# Side-chain changes in a nanobody against an outer membrane adhesin-like protein

The surface this nanobody covered on its target, an outer membrane adhesin-like protein, was a stretch of strands carrying a tryptophan and two isoleucines, bordered by loops rich in acidic residues and arginines. All structures and outcomes here came from computational prediction, and none was measured.

Target sequence: MNYKPVKAVMLRNNDKFIDVDGVITVTNFKMNFREDIVTFTATKEDGSTSERWIAMDRLVNKVVG

Starting nanobody: QVQLQESGGGLVQAGGSLRLSCAASGNPISIYDIGWYRQAPGKEREFVAAIFTGGRTTYADSVKGRFTISRDNAKNTVYLQMNSLKPEDTAVYYCASDIGGYWGQGTQVTVSS

Co-folded model of the target and the binder:
Amino acid sequence: MNYKPVKAVMLRNNDKFIDVDGVITVTNFKMNFREDIVTFTATKEDGSTSERWIAMDRLVNKVVG
Amino acid sequence: QVQLQESGGGLVQAGGSLRLSCAASGNPISIYDIGWYRQAPGKEREFVAAIFTGGRTTYADSVKGRFTISRDNAKNTVYLQMNSLKPEDTAVYYCASDIGGYWGQGTQVTVSS
Repeated sequence: MNYKPVKAVMLRNNDKFIDVDGVITVTNFKMNFREDIVTFTATKEDGSTSERWIAMDRLVNKVVG
Repeated sequence: QVQLQESGGGLVQAGGSLRLSCAASGNPISIYDIGWYRQAPGKEREFVAAIFTGGRTTYADSVKGRFTISRDNAKNTVYLQMNSLKPEDTAVYYCASDIGGYWGQGTQVTVSS
């Protein structure tokens, strides 16, 4: 599995990143420039979902290739 | 993994103050950006404040100047100091981590007129 660090603001719907508990898929991605965060729905490998937030400039390990 | 527990909620008169705590266990709180969110009955959960790992903070416009978020790494805790409370601040307050997406159970804040 290949990955590269990207700022959270660079994520797009259907991107995947490696989180502490495994790979998650991003949907419903939104930028909130006032608070300097992005929000999205995270789907875990087991299909469960949760609402997430990350600072726009925080690096995440995006799955590539 | 981290577990987050909020405390410090309660009933307070308008104009009063409360300090909420978000205590972390399982991992150092210093590795997370920590945010506070709130949800009033019949409303969507809304962003309140966040403290980022470098110490930078951000606030929703509705609380700017009244609320202060801070972190004490030695106590593994993030605080939300809430001053000049208004009835519209009444909500359940949640803390949440950025990585892992961990949420606390919530603490009720009720501001009476």

Numbering is sequential along each chain and follows no antibody scheme. At the start, binder D33, Y37, A50 and D98 surrounded target W53. CDR2 lay along target E35, D36 and I37, while CDR3 reached target R52, R58 and the loop from D19 to D21.

## CDR3 at the target's V20 loop

In the calculations, I99P in CDR3 appeared to boost binding. Isoleucine had rested against target V20 and R58, whereas proline kept only V20. Binder S97 and D98 lost their backbone hydrogen bonds to target W53 and R52, but D98 gained a salt bridge to R52. Proline restricts the backbone and may have favored a loop shape suited to that charge pair. This became the working design.

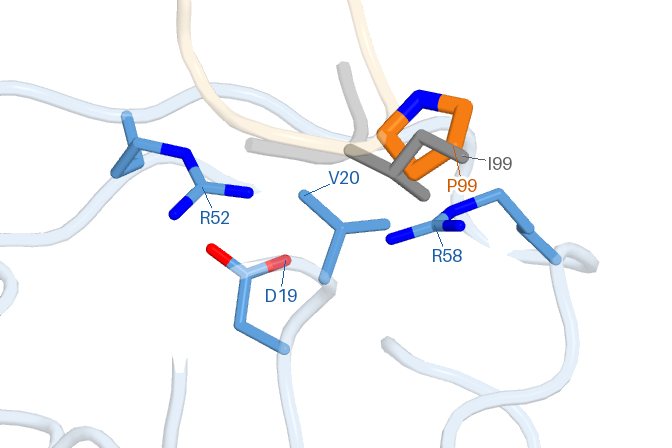
I99P beside target D19, V20, R52 and R58, with the old side chain gray, the new one orange and target residues blue. Each close-up shows one of several predicted models, with close polar atoms joined by dashes; the text follows the consensus of the predictions, so the two can differ.

## CDR2 and CDR1, from target E35 to W53

For the modelled complex, T58R in CDR2 was an affinity-reducing change. Threonine had leaned on target E35 and hydrogen-bonded to its backbone. Arginine still touched E35 and added packing and a salt bridge with target D36, but these apparently did not repay the lost hydrogen bond.

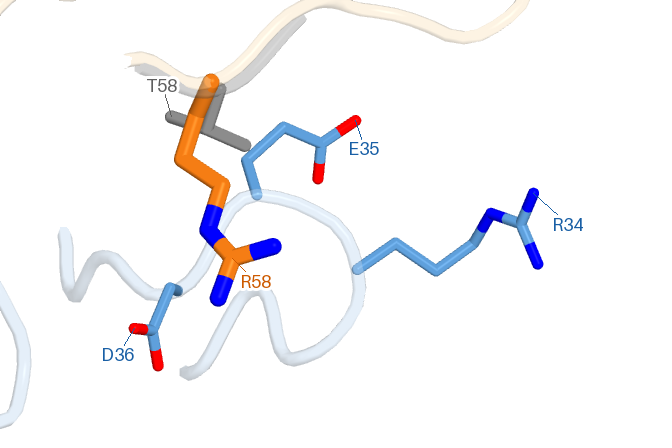
T58R beside target R34, E35 and D36.

Per the model, G35Y in CDR1 probably impaired recognition severely. Glycine had only grazed target W53, and with tyrosine the nanobody could not be placed reliably. There may have been no room for a ring so close to the tryptophan.

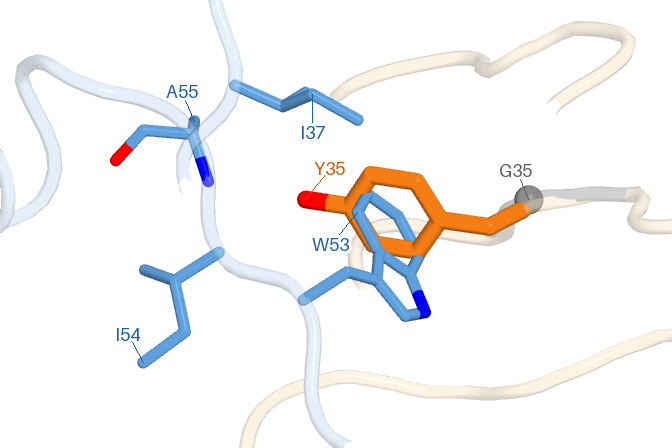
G35Y overlaid on the earlier pose, with target I37, W53, I54 and A55.

With I34M in CDR1, the binder's hold was predicted to loosen. Both side chains made only glancing contact with target W53. Farther away, binder R45 lost its salt bridge to target E51, and binder W103 lost its hydrogen bond and packing there, suggesting an indirect shift in how the framework sat.

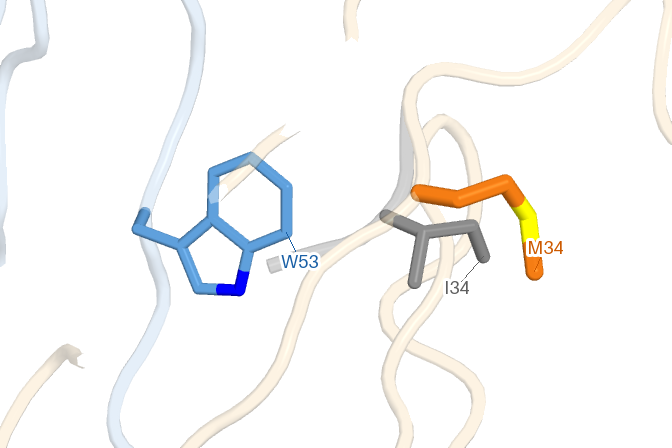
I34M beside target W53.

## The CDR3 turn

The binder with G100S was a far weaker predicted hit than the working design. Glycine's backbone had hydrogen-bonded to target D19, while the serine design gave no dependable arrangement of the complex. This turn may have needed glycine's small size or the backbone angles it allows.

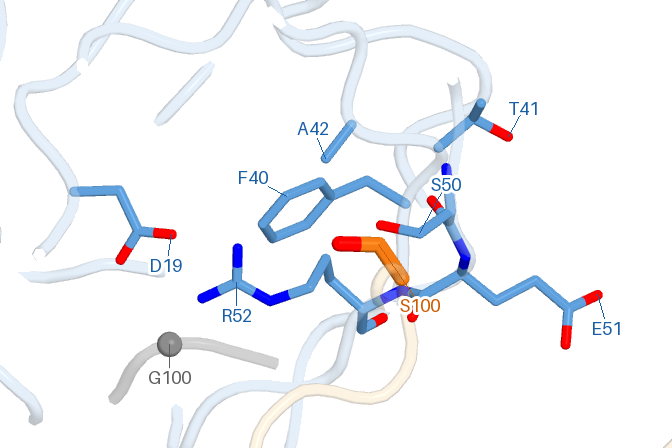
G100S overlaid on the earlier pose, with target residues including D19, E51 and R52.

In the calculations, P99Y appeared to compromise binding badly. Proline had sat against target V20, but tyrosine left the binding geometry unresolved. Since both isoleucine and proline had been accommodated, a large aromatic ring may have been too much for this spot.

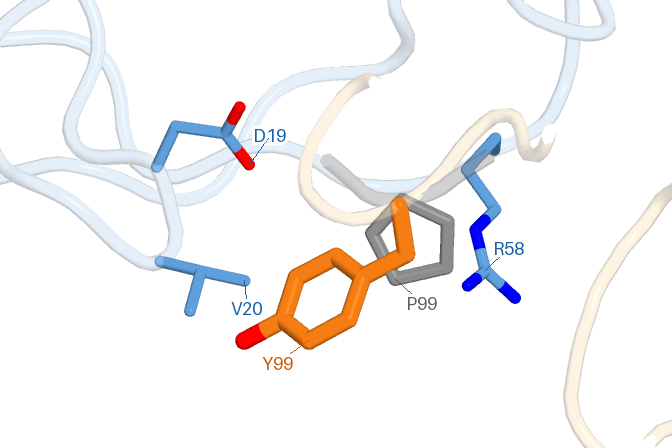
P99Y beside target D19, V20 and R58.

## CDR2 along target D36 and I37

In the modelled complex, F52L lowered affinity. Phenylalanine had spanned target I37 and A55, whereas leucine reached only A55. Both are hydrophobic, so the ring's breadth was probably what suited this patch.

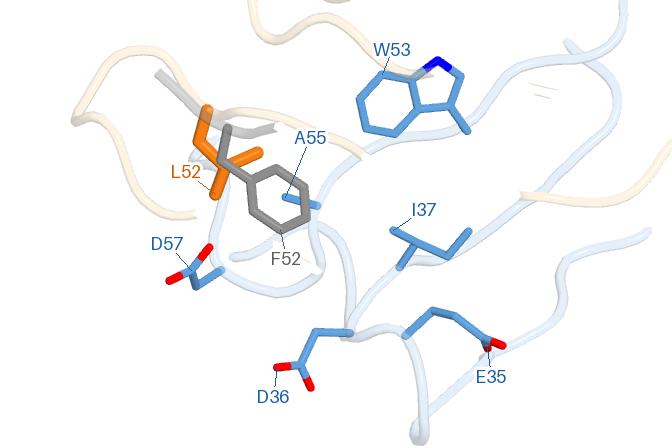
F52L with target residues including I37, W53 and A55.

Per the model, R56H probably impaired recognition. Arginine's salt bridge to target D36 gave way to a hydrogen bond, and target E51 lost its salt bridge with binder R45 and its packing with binder W103. Histidine is shorter and mostly uncharged, likely making it a poorer partner for this acidic edge.

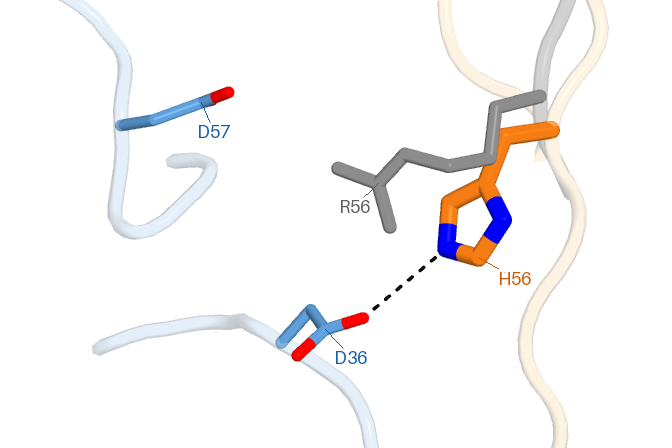
R56H beside target D36 and D57.

## The W53 strand and its neighboring loops

With D98S in CDR3, the binder's grip was expected to slacken. Aspartate had formed salt bridges to target R52 and R58 while lying against I54. Serine instead touched target W53 and hydrogen-bonded to its backbone, and binder P99 picked up target R58. These gains apparently could not replace two charge pairs.

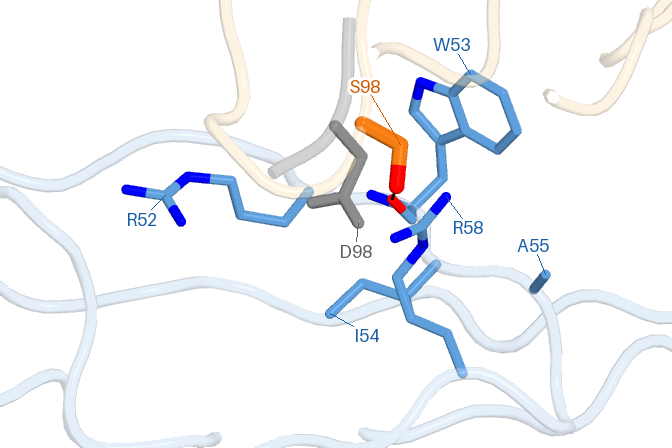
D98S beside target R52, W53, I54, A55 and R58.

The binder with A50Y in CDR2 came out as a much weaker predicted hit than the working design. Alanine had fitted against target W53, and the tyrosine design had no trustworthy placement. Where a methyl group already reached the target, a whole ring probably caused crowding.

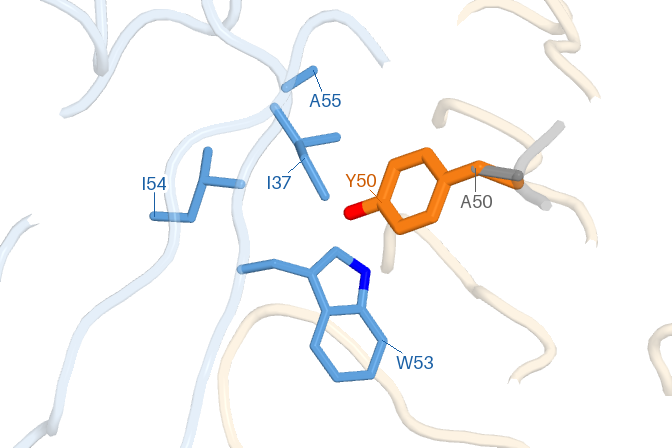
A50Y beside target I37, W53, I54 and A55.

Going by the calculations, D98K appeared to compromise binding severely. No credible complex emerged, so lysine's contacts could not be read. It put a positive charge where aspartate had paired with target R52 and R58. Repulsion would fit the order at this position, with acidic ahead of neutral and basic last.

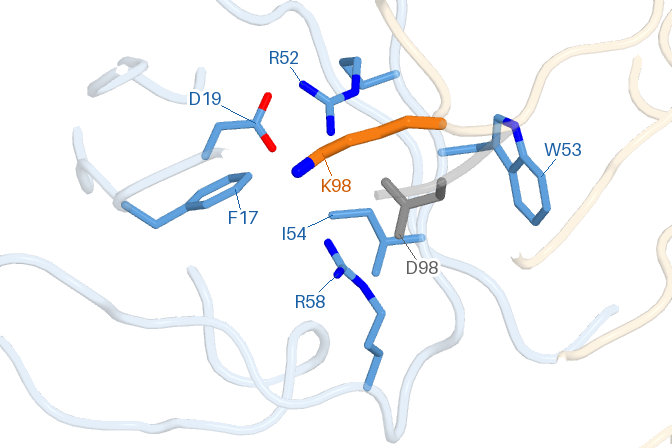
D98K overlaid on the earlier pose, with target residues including R52, I54 and R58.

For the modelled complex, Y102W in CDR3 was an affinity-reducing change. Both rings lay against target V20, but only tyrosine hydrogen-bonded to target D21. Binder D98 gained packing on target R58, while target E51 again lost its salt bridge with binder R45 and packing with binder W103. The missing hydroxyl was the simplest explanation.

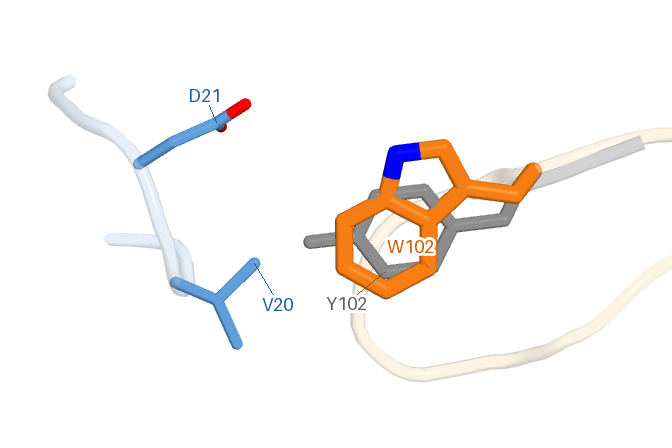
Y102W beside target V20 and D21.

Per the model, D33E in CDR1 probably weakened recognition. Aspartate had nestled against target W53, whereas glutamate merely brushed W53 and A55. The bridge from binder R45 to target E51 also disappeared. With charge unchanged, the extra methylene presumably spoiled the fit.

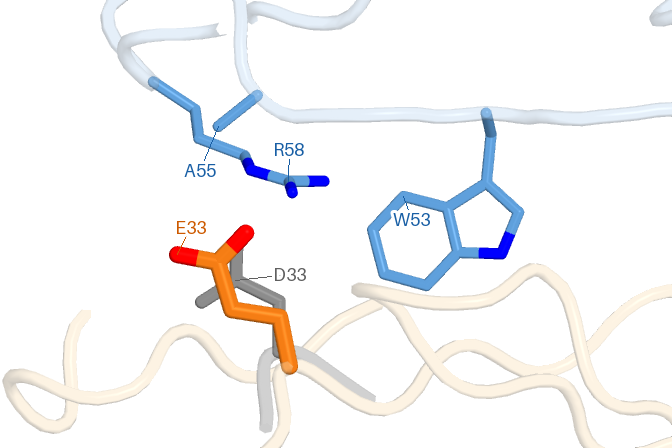
D33E beside target W53, A55 and R58.

## CDR2 and CDR1 around the central patch

With T53R in CDR2, the binder's hold was predicted to tighten. Threonine had made no consistent contact, and the new arginine sat near target R58, where like charges should repel. That contact did not explain the gain, although binder D98 also acquired packing against target R58, which may have helped. The working design now carried I99P and T53R.

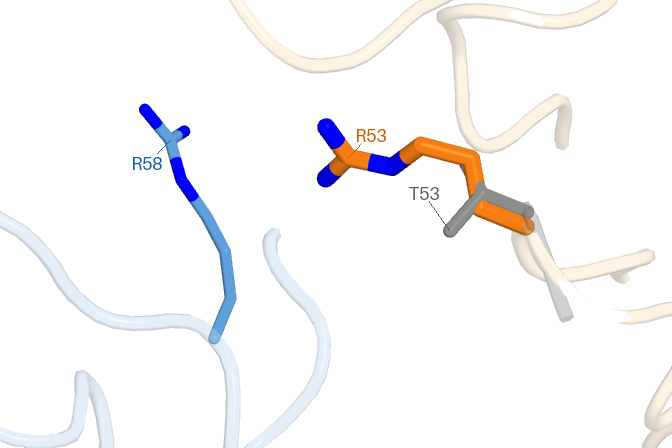
T53R beside target R58.

The binder with T58R, tried on this new background, was a weaker predicted hit than the working design. As before, arginine touched target E35 and D36 and formed a salt bridge to D36, but gave up threonine's hydrogen bond to the E35 backbone. The trade looked unfavorable with or without T53R.

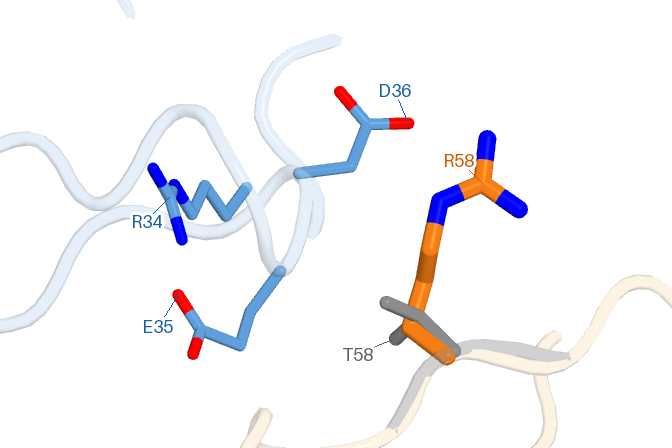
T58R with target R34, E35 and D36.

In the calculations, D33E on the same background appeared to compromise binding heavily. Aspartate's packing against target W53 again dwindled to faint contact with W53 and A55. The contacts did not show why the penalty was larger this time.

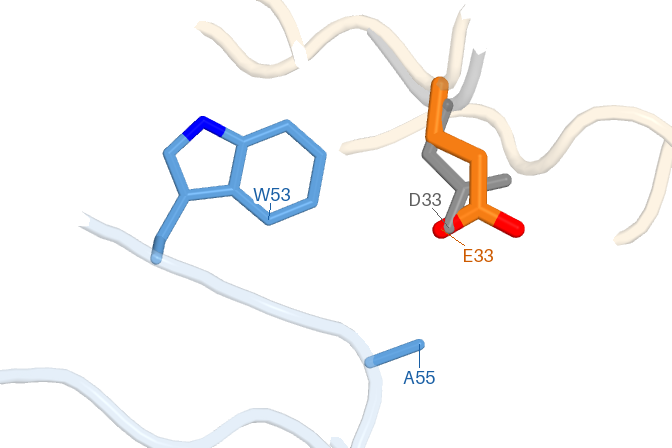
D33E with target W53 and A55.

In the modelled complex, T58I reduced affinity. Isoleucine kept threonine's branched shape and its contact with target E35, but lost the hydrogen bond to that residue's backbone. Binder F52 also slipped off target I37. Both replacements tried here removed the same bond, which pointed to threonine's hydroxyl as the useful feature.

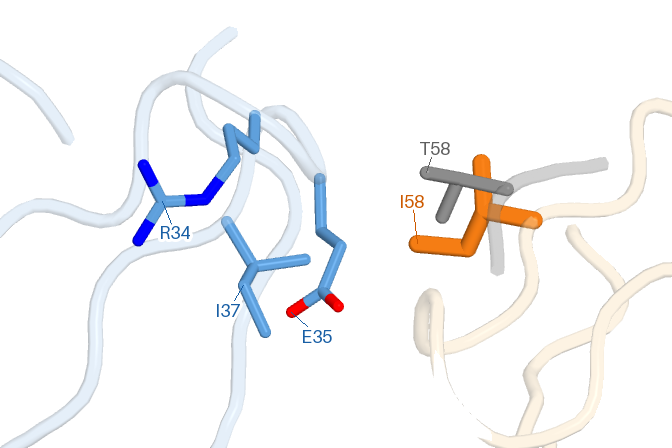
T58I beside target R34, E35 and I37.

## The base of CDR3

Per the model, A96S probably enhanced recognition of the target. Alanine had scarcely reached target W53, while serine both packed against it and hydrogen-bonded to it. One added hydroxyl seemed to supply a polar partner without crowding the tryptophan, and the change was kept.

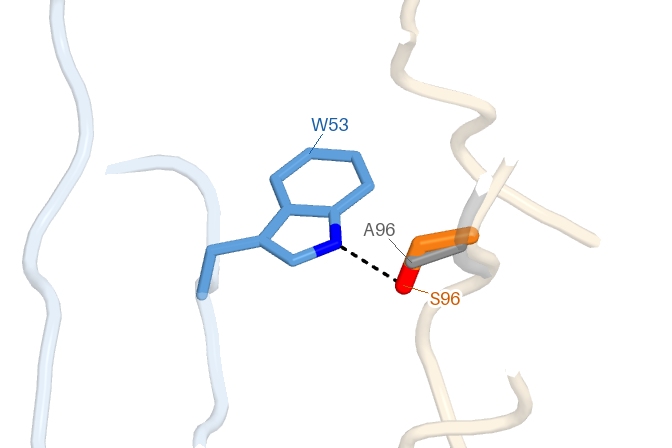
A96S beside target W53.

## The whole interface

The best design overall combined I99P, T53R and A96S. Its predicted binding was far better than the starting nanobody's, though confidence in the modelled interface was only moderate.

Final nanobody: QVQLQESGGGLVQAGGSLRLSCAASGNPISIYDIGWYRQAPGKEREFVAAIFRGGRTTYADSVKGRFTISRDNAKNTVYLQMNSLKPEDTAVYYCSSDPGGYWGQGTQVTVSS

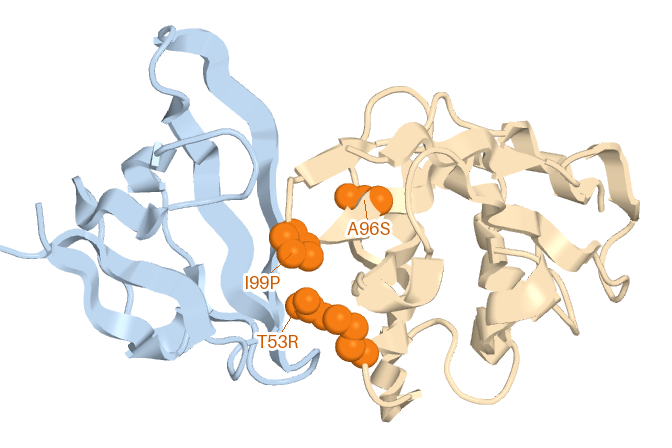
The whole final complex, with the target pale blue, the binder pale orange and the side chains changed by I99P, T53R and A96S as orange spheres.

The predictions favored a close fit around target W53, supplied by binder D33, Y37, A50 and S96. Size seemed to matter most here: glycine at binder position 35, alanine at 50, the shorter acid at 33 and a small hydrogen-bonding side chain at 96. Isoleucine was preferred to methionine at 34.

In CDR3, they favored an acid at 98 to pair with target R52 and R58, proline at 99 against target V20, glycine at 100 beside target D19, and tyrosine at 102 to bond with target D21. In CDR2, they favored phenylalanine at 52 across target I37 and A55, arginine at 56 facing target D36 and D57, and threonine at 58 for the backbone of target E35. Arginine at binder position 53 was also preferred, for reasons that remained unclear.

The predictions argued most strongly against tyrosine at binder positions 35, 50 or 99, serine at 100, a positive charge at 98 and, once T53R was present, glutamate at 33. They also disfavored giving up the hydroxyls of binder T58 and Y102 for larger side chains, even when a new salt bridge came in exchange.